Target, the antitoxin VbhA domain-containing protein from Actinomycetes: MTQDTKRGVEVVELSEVEAAAMFDRVTRRHMGISAEEFLARWDAGEWTDADLDDVDGLVEVWAYLPAVR

Starting antibody Fv: VH: QVQLQQSGPGLVKPSQTLSLTCGISGDSNIISVVLWNWLRQSPSRGLEWLGRTPSFGDKPNDYAVSMKSRITINPDTSRNQFSLQLNSVTPEDTAVYYCARESGNELPTNGYDGLVWGRGTLVTVSS VL: QSVLTQPPSASGTPGQRVTISCSGSSSNKKIPIRNWYQQVPGKPPKLLIYYKNKRPSGVSDRFSGSKSGTSASLAISGLQSEDEADYYCEAADRRSFTIVFGGGTKLTVL

Co-folded model of the target and the binder:
Amino acid sequence: MTQDTKRGVEVVELSEVEAAAMFDRVTRRHMGISAEEFLARWDAGEWTDADLDDVDGLVEVWAYLPAVR
Amino acid sequence: QVQLQQSGPGLVKPSQTLSLTCGISGDSNIISVVLWNWLRQSPSRGLEWLGRTPSFGDKPNDYAVSMKSRITINPDTSRNQFSLQLNSVTPEDTAVYYCARESGNELPTNGYDGLVWGRGTLVTVSS
Amino acid sequence: QSVLTQPPSASGTPGQRVTISCSGSSSNKKIPIRNWYQQVPGKPPKLLIYYKNKRPSGVSDRFSGSKSGTSASLAISGLQSEDEADYYCEAADRRSFTIVFGGGTKLTVL
């Protein structure tokens, strides 16, 4: 079955599981690690003393953090 | 490209609720998940970020500290839009109000583009 | 509380290089100054530079950014009359994601 409407940008309310899955795709794309690993390292303060721009992919992942934190 | 279309009254009386709606459209074969924001701009206060919707329904919205007691932002997925309500307005709330998409695109071809702002709408709070 | 201070105005002549500063009250490690927006009169702001020195598609390489410590700077080389606009820096708290803007700089091309 195919949708017969145009696919576009949508305002959505994601479930917690869906938001986590999206963030996992983002973290793997930009940093090559899972969301679970990223969040553990972020919450542990690994990058607290770093400029976010100096770690590959970090600012791109950080831009999505409001979606899951 | 994503298009943001704002609607709502341009004149609101003091002590009433300012209500605006932002409709979302675009020609794309791609469904993306982004964060939705309200902002405003006035000559006296400059640009102010007001808040953003959550990515999932049980996460609280993020609101500017100065606005938390008066502001509500709600998605309406059935109409593909999201709204702003600002209670108990005064003339100091007179501003151009913007809705904006906050970038965070999952697709490699779309790149980062920060806040993508709608055209804005002037709301005047006056008797 | 983060405050971003910009000069209220700047000017230059065509072909010159102009810089616009943005000074934060907090370190870029805690409240990163992340974006620069250009606002042409009558239009909404548009992203010009993100993070330290990245440009979205369609933005001229005449625009560049830098940041260090608590501050950021926007540079415009080869100044053109079309660059006459207001310029805003923007920072976000790295943990709460609350956003603040600078007061804006009105650039005049003489």
């Amino acid at each position: 079955m195919t949708q017969d409407t145009k696919r576009g940008v949508e305002v959505v309310e994601l479930s917690e599981v869906e938001a986590a899955a999206m963030f996992d795709r983002v973290t793997r794309r930009h940093m090559g690690i899972s969301a679970e690993e990223f969040l553990a390292r972020w919450d542990a303060g690994e990058w607290t003393d770093a400029d976010l721009d100096d770690v590959d992919g970090l600012v791109e992942v950080w831009a999505y953090l409001p979606a899951v934190r | 490209q994503v298009q943001l279309q704002q609607s709502g009254p341009g004149l609101v009386k003091p002590s009433q609720t300012l209500s605006l709606t932002c409709g979302i459209s675009g020609d794309s074969n791609i469904i993306s998940v982004v964060l939705w924001n309200w902002l405003r701009q006035s000559p006296s206060r400059g640009l102010e970020w007001l808040g953003r919707t959550p990515s999932f329904g049980d996460k609280p919205n993020d609101y500017a500290v100065s606005m938390k007691s008066r502001i509500t932002i709600n998605p309406d997925t059935s109409r593909n839009q999201f709204s702003l309500q600002l209670n108990s307005v005064t003339p100091e709330d007179t501003a151009v109000y913007y809705c904006a998409r906050e970038s965070g695109n999952e697709l490699p071809t779309n790149g980062y583009d920060g806040l993508v702002w709608g055209r804005g709408t002037l709301v005047t709070v006056s008797s | 509380q983060s405050v971003l201070t910009q000069p209220p105005s700047a000017s230059g002549t065509p072909g010159q290089r102009v810089t616009i500063s943005c000074s934060g009250s907090s370190s870029n490690k805690k409240i990163p100054i992340r974006n620069w927006y250009q606002q042409v009169p009558g239009k909404p702001p548009k992203l010009l530079i993100y993070y330290k020195n990245k440009r979205p598609s369609g933005v001229s390489d005449r625009f560049s950014g830098s940041k260090s410590g608590t501050s950021a700077s926007l540079a415009i080389s080869g100044l053109q009359s079309e660059d006459e606009a207001d310029y805003y820096c923007e920072a976000a708290d790295r943990r709460s994601f609350t956003i603040v803007f600078g007061g804006g700089t009105k650039l005049t091309v003489l």

The site combined an extended stretch of the target, V9 to L14, with a helical surface around W62 and P66, flanked by acidic residues. VH lay along the extended stretch and reached Y64 and P66, while VL covered W62 and its acidic neighbours. Binder residues are marked VH or VL and numbered sequentially along each chain; unmarked residues are the target's.

All structures and binding effects were computed, and none was tested experimentally. The parent is the best design so far, initially the starting Fv.

## Variant 1

VH G26D, VH L107W and VL F97I were together predicted to be severely deleterious. In the parent, VL F97 rested against W62, L65 and P66, while the VH positions only grazed the target. The variant could not be placed reliably, leaving the cause unclear.

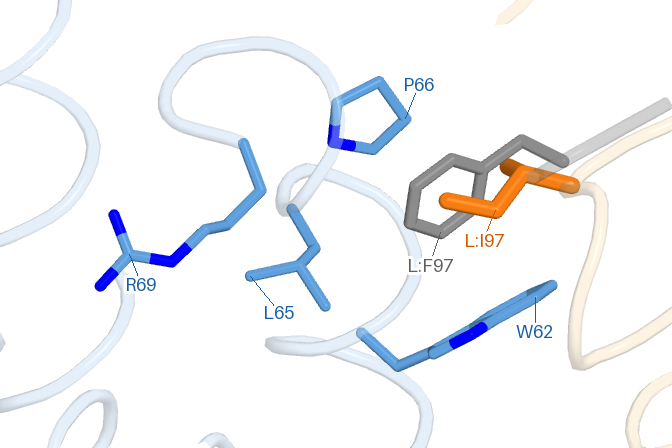
VL F97I near W62, L65 and P66, with the old side chain gray, the new one orange and target residues blue. Here and below, any dashes link polar atoms that lie close in one sampled model; the text follows the consensus of the predictions, so the two can differ.

## Variant 2

Combining VH N105T with VL R94Y and F97H was predicted to impair binding. The pose shifted, and VH T105 lost a hydrogen bond to Y64. VL Y94 touched L52, V59 and W62 but lacked arginine's bonds to the W47 and A50 backbone. VL H97 bonded to the A63 backbone but left W62 and L65.

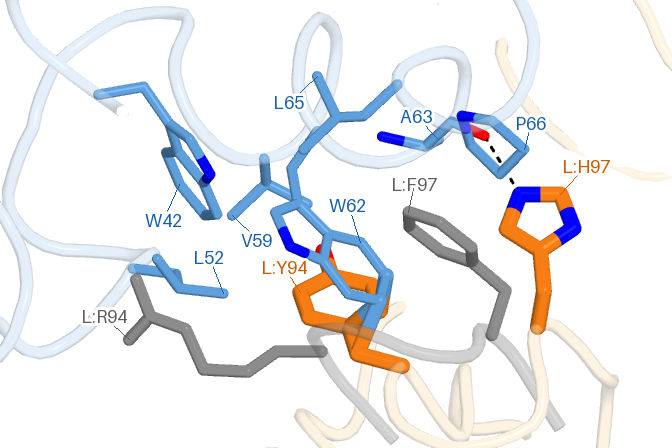
VL R94Y and F97H beside W42, L52, W62 and P66.

## Variant 3

With VH P108N and VL A92V, the Fv was predicted to bind more weakly. VL V92 touched W62 as alanine had, and VH N108 lost a marginal contact with R29. Elsewhere, VH K59 lost its bonds to the P66 and R69 backbone, possibly an indirect effect.

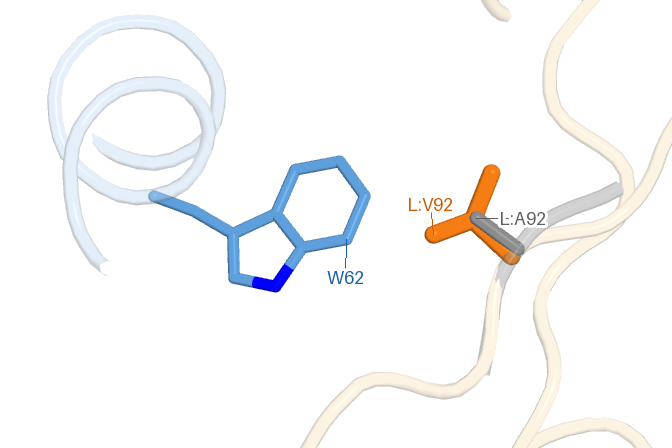
VL A92V next to W62.

## Variant 4

VH I30W with VL K29N and F97Y was predicted to be harmful. VL Y97 hydrogen-bonded to W62 and stayed against P66, but VL N29 gave up lysine's hold on D49, and VH W30 found no stable partner. Those losses may have outweighed the new bonding.

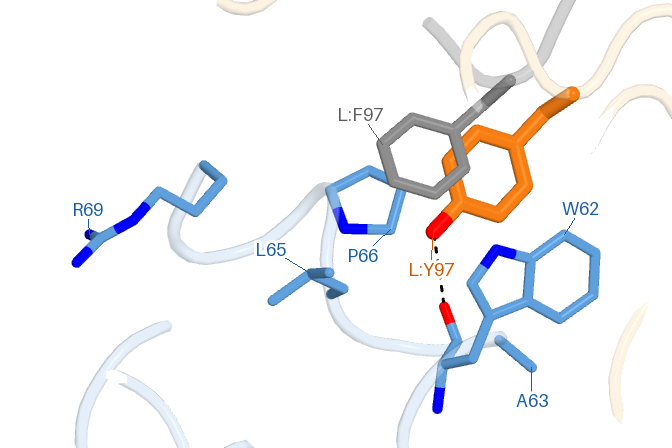
VL F97Y among W62, A63, L65 and P66.

## Variant 5

The substitutions VH G57L, VH L107F and VL F97D were predicted to impair binding greatly. No dependable model emerged. VH G57 had paired with the L14 backbone, and VL F97 had covered a nonpolar patch where burying aspartate's charge would probably be costly.

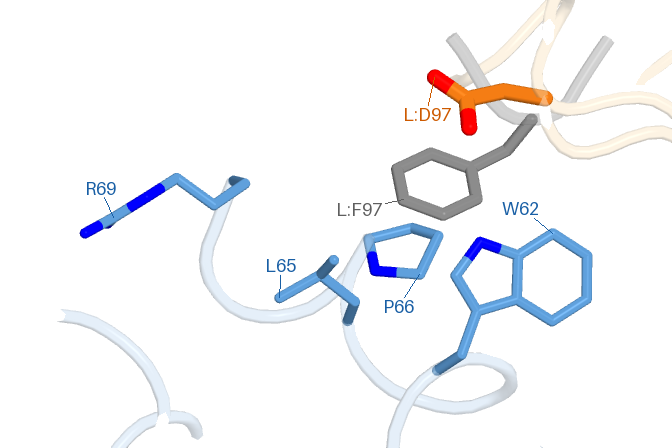
VL F97D near W62, L65 and P66.

## Variant 6

A variant carrying VH S55P, VL K54Q and VL F97H was predicted to bind more weakly. In a shifted pose, VH P55 gained contact with V12 and the L14 backbone. However, VL Q54 could not keep the salt bridge to E60, and VL H97 held W62 and P66 without L65.

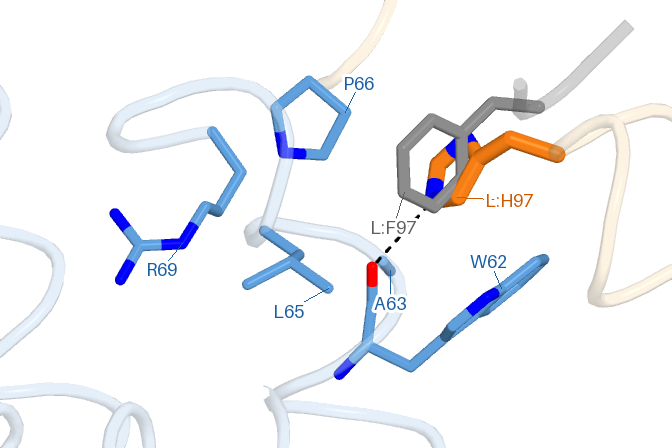
VL F97H beside W62, L65 and P66.

## Variant 7

VH S55V and K59Q were predicted to be neutral. VH V55 settled against L14 and A67 and took over backbone pairing with L14 from VH G57. VH Q59 lost lysine's bonds to P66 and R69, so gains and losses may have cancelled.

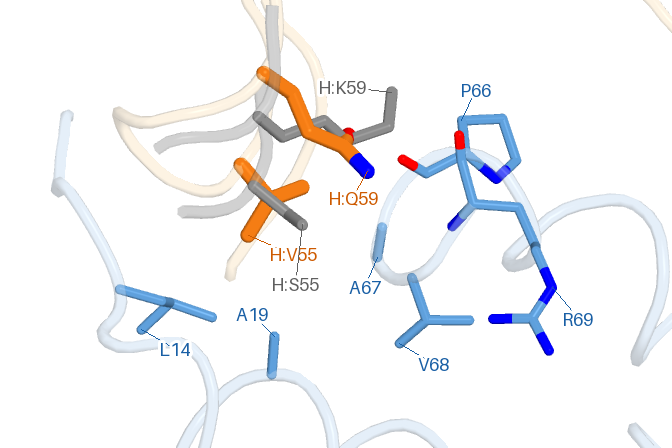
VH S55V and K59Q with L14, P66, A67 and R69.

## Variant 8

Together, VH K59R, VL Y51D and VL F97L were predicted to be very harmful. The complex could not be modelled with confidence. Aromatic rings that had covered V59 and W62 were gone, and an aspartate near the acidic E60 may have added repulsion.

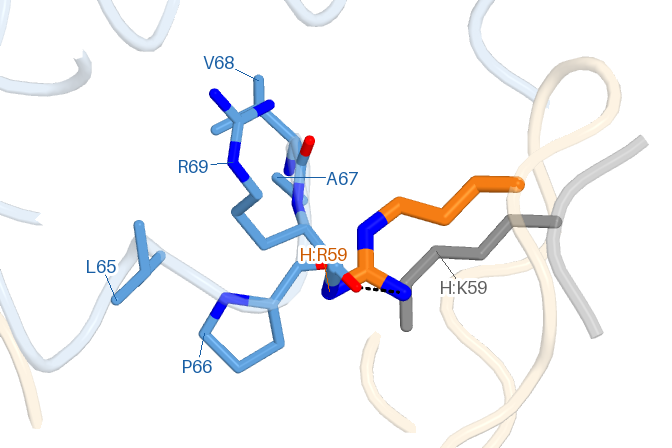
VH K59R near P66, V68 and R69.

## Variant 9

VH W36A and E106Q, with VL Y51K, were predicted to be deleterious. VL K51 exchanged nonpolar contact with V59 for a salt bridge to E60, and the pose moved. This apparently did not repay the loss of VH W36's contacts with V9 and V11 and VH E106's salt bridge to R25.

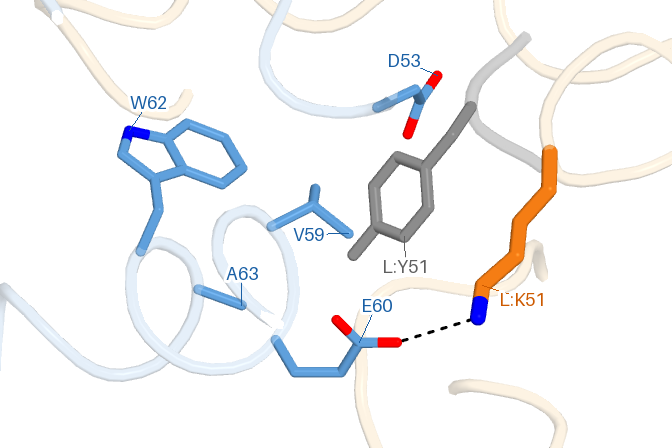
VL Y51K beside V59 and E60.

## Variant 10

Pairing VH G104L with VL D93G was predicted to improve binding. Glycine at VH 104 had offered Y64 only a backbone bond, whereas leucine nestled against Y64, P66 and A67. The pose shifted, bringing VH S32 into backbone pairing with L14. VL 93 skimmed W62 before and after, so added nonpolar burial was the likelier explanation, though neither substitution was tried alone. Both passed into the new parent.

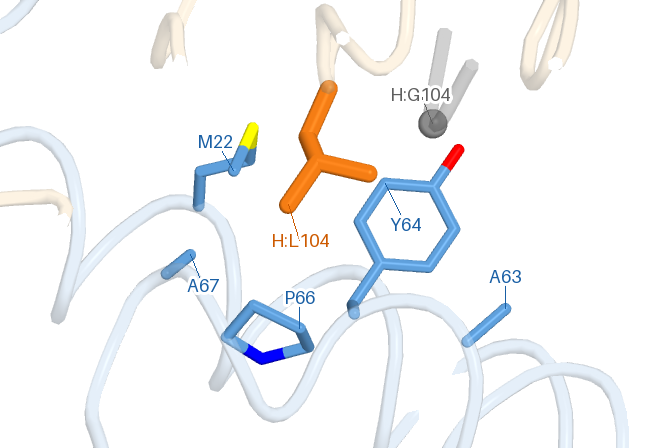
VH G104L with Y64, P66 and A67.

## Variant 11

VH S55D, VH F56L and VL R94S were predicted to impair binding. VH D55 lost a bond to the P66 backbone and sat near the like-charged E13. The smaller VH L56 no longer reached A19, and VL S94 lost the bonds to W47 and A50.

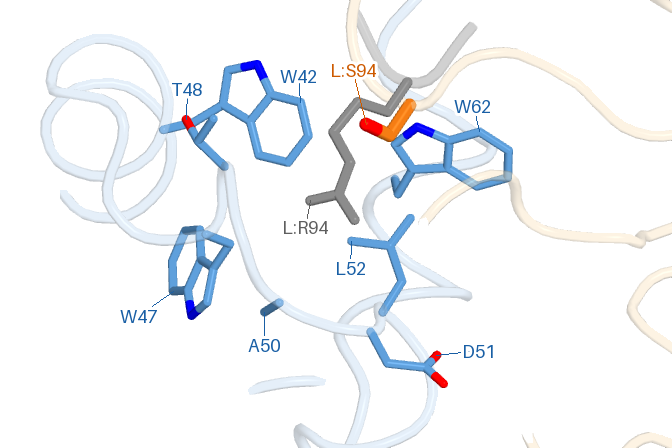
VL R94S near W47, A50, L52 and W62.

## Variant 12

Replacing adjacent arginines through VL R94S and R95I was predicted to be harmful. Contacts with L52, W62 and W42 survived, but hydrogen bonds to the W47, A50 and W42 backbone did not. The new side chains presumably lacked the reach or the donors to make them.

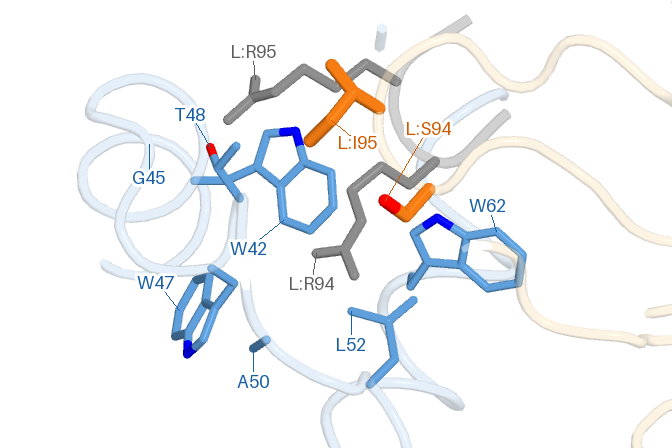
VL R94S and R95I with W42, W47, A50 and L52.

## Variant 13

The combination of VH S55Y, VH G111A and VL K54N was predicted to be harmless. VH Y55 lost the P66 bond and only brushed E13, while VH 111 stayed peripheral. VL N54 dropped the E60 salt bridge, suggesting that this bridge was dispensable here.

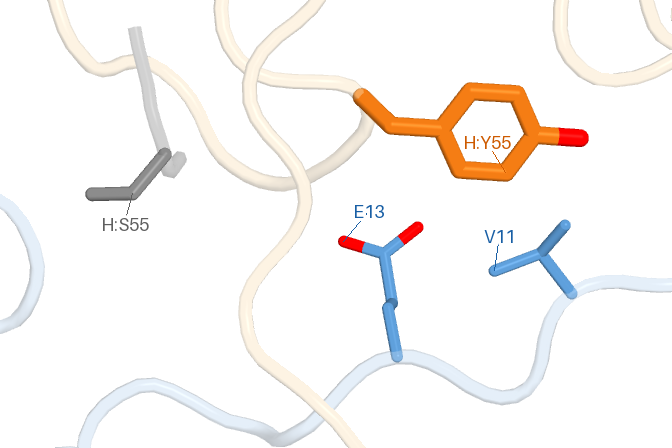
VH S55Y near V11 and E13, with the old binder laid onto the new pose.

## Variant 14

With VH S32A, VH T109P and VL P32Y, the Fv was predicted to bind more tightly. Proline at VL 32 had touched only W62; tyrosine spread across L52, D53, V59 and W62 and hydrogen-bonded to D53. A ring with a polar tip plausibly suited this partly nonpolar, partly acidic patch. VH A32 extended backbone pairing from L14 to V12, while VH 109 stayed off the interface. Their shares could not be separated, and all three entered the parent.

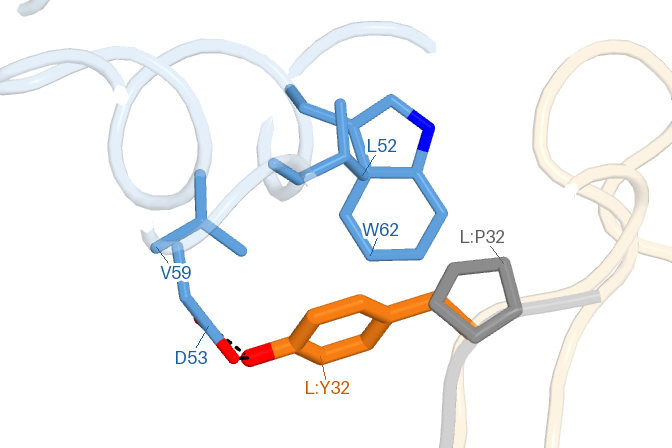
VL P32Y with L52, D53, V59 and W62.

## Variant 15

VH I31P, V33I and Y112F were predicted to leave binding about unchanged. VH P31 added contact with V12, VH I33 kept valine's partners, and VH 112 made no lasting contact. New backbone bonds from VH G26 and S28 to the extended stretch brought no evident benefit.

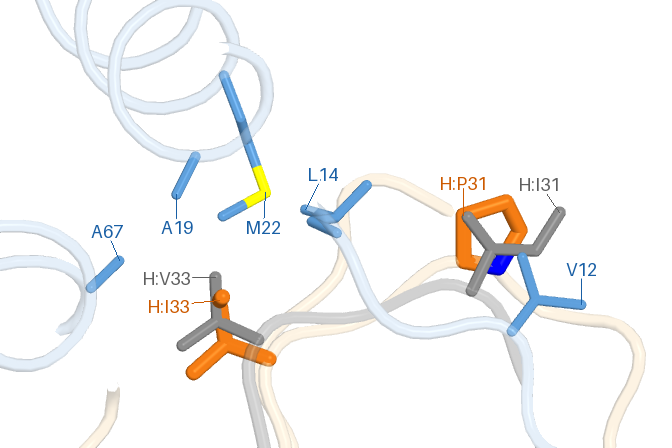
VH V33I and I31P with V12, L14, A19 and A67.

## Variant 16

VH V33I with VL R94Y was predicted to be neutral. VH I33 again met L14, A19 and A67. VL Y94 lost the bonds to W47 and T48 but bonded to the A50 and L52 backbone. It had lacked these in variant 2, so its fit probably depended on its surroundings.

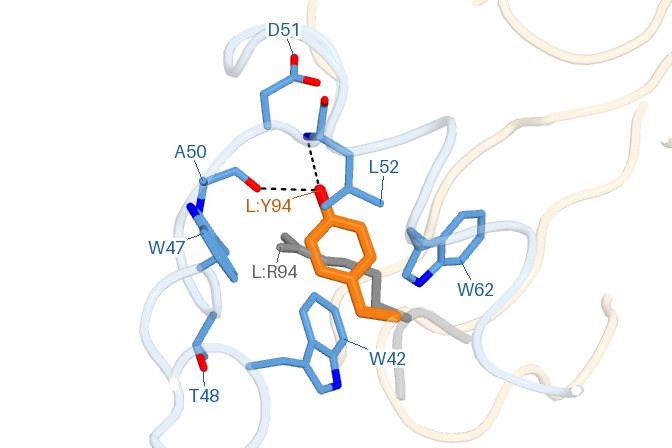
VL R94Y beside W47, T48, A50 and L52.

## Variant 17

VH N29S and VL F97H were predicted to be harmless. VH 29 lost only a glancing contact with E10. VL H97 kept W62, L65 and P66 and added hydrogen bonding to W62, although VL R95 let go of W42. The earlier histidine variants may therefore have suffered from their other substitutions or different parent.

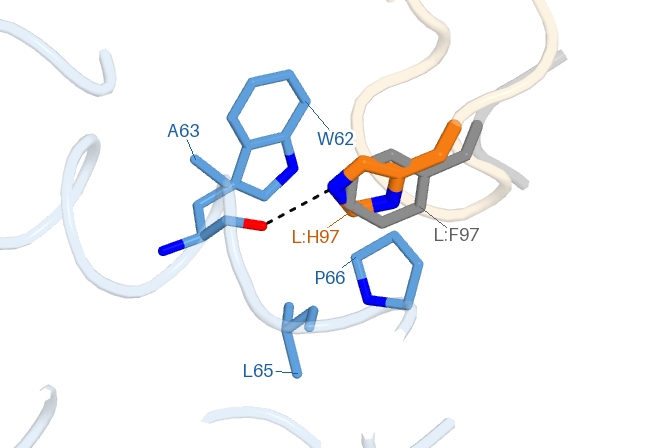
VL F97H among W62, L65 and P66.

## The best design

Variant 14 was the best overall and was predicted to bind much more tightly than the starting Fv. It carried VH S32A, G104L and T109P, and VL P32Y and D93G.

Final sequence: VH: QVQLQQSGPGLVKPSQTLSLTCGISGDSNIIAVVLWNWLRQSPSRGLEWLGRTPSFGDKPNDYAVSMKSRITINPDTSRNQFSLQLNSVTPEDTAVYYCARESLNELPPNGYDGLVWGRGTLVTVSS VL: QSVLTQPPSASGTPGQRVTISCSGSSSNKKIYIRNWYQQVPGKPPKLLIYYKNKRPSGVSDRFSGSKSGTSASLAISGLQSEDEADYYCEAAGRRSFTIVFGGGTKLTVL

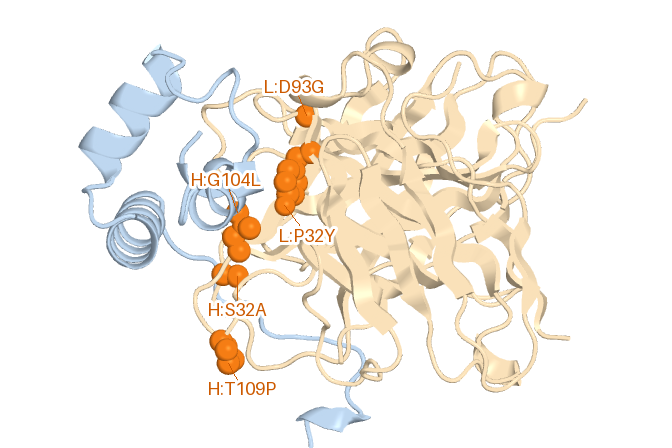
The final complex, with the target pale blue, the binder pale orange and side chains that differ from the start as orange spheres.

## What the target wants

The predictions favored broad coverage of the target's nonpolar surface: leucine at VH 104 against Y64, P66 and A67, and tyrosine at VL 32 across L52, V59 and W62. Rings at VL 51 and VL 97 completed the cover around W62, with histidine tolerated at VL 97 in the final background. VH 30 to 33 supplied backbone pairing with V12 and L14, plus modest nonpolar side chains, and VH F56 covered A19.

Around this core, the models favored long hydrogen-bond donors at VL 94 and 95 for the backbone between W42 and A50, with tyrosine a context-dependent alternative at VL 94. The best design also kept VH E106 against R25 and R29, and lysines at VL 29 and 67 against D49 and D53.

The predictions argued against serine at VL 94, non-aromatic residues at VL 51 or 97, and aspartate near E13. Each appeared only alongside other substitutions, so these cautions remain inferences.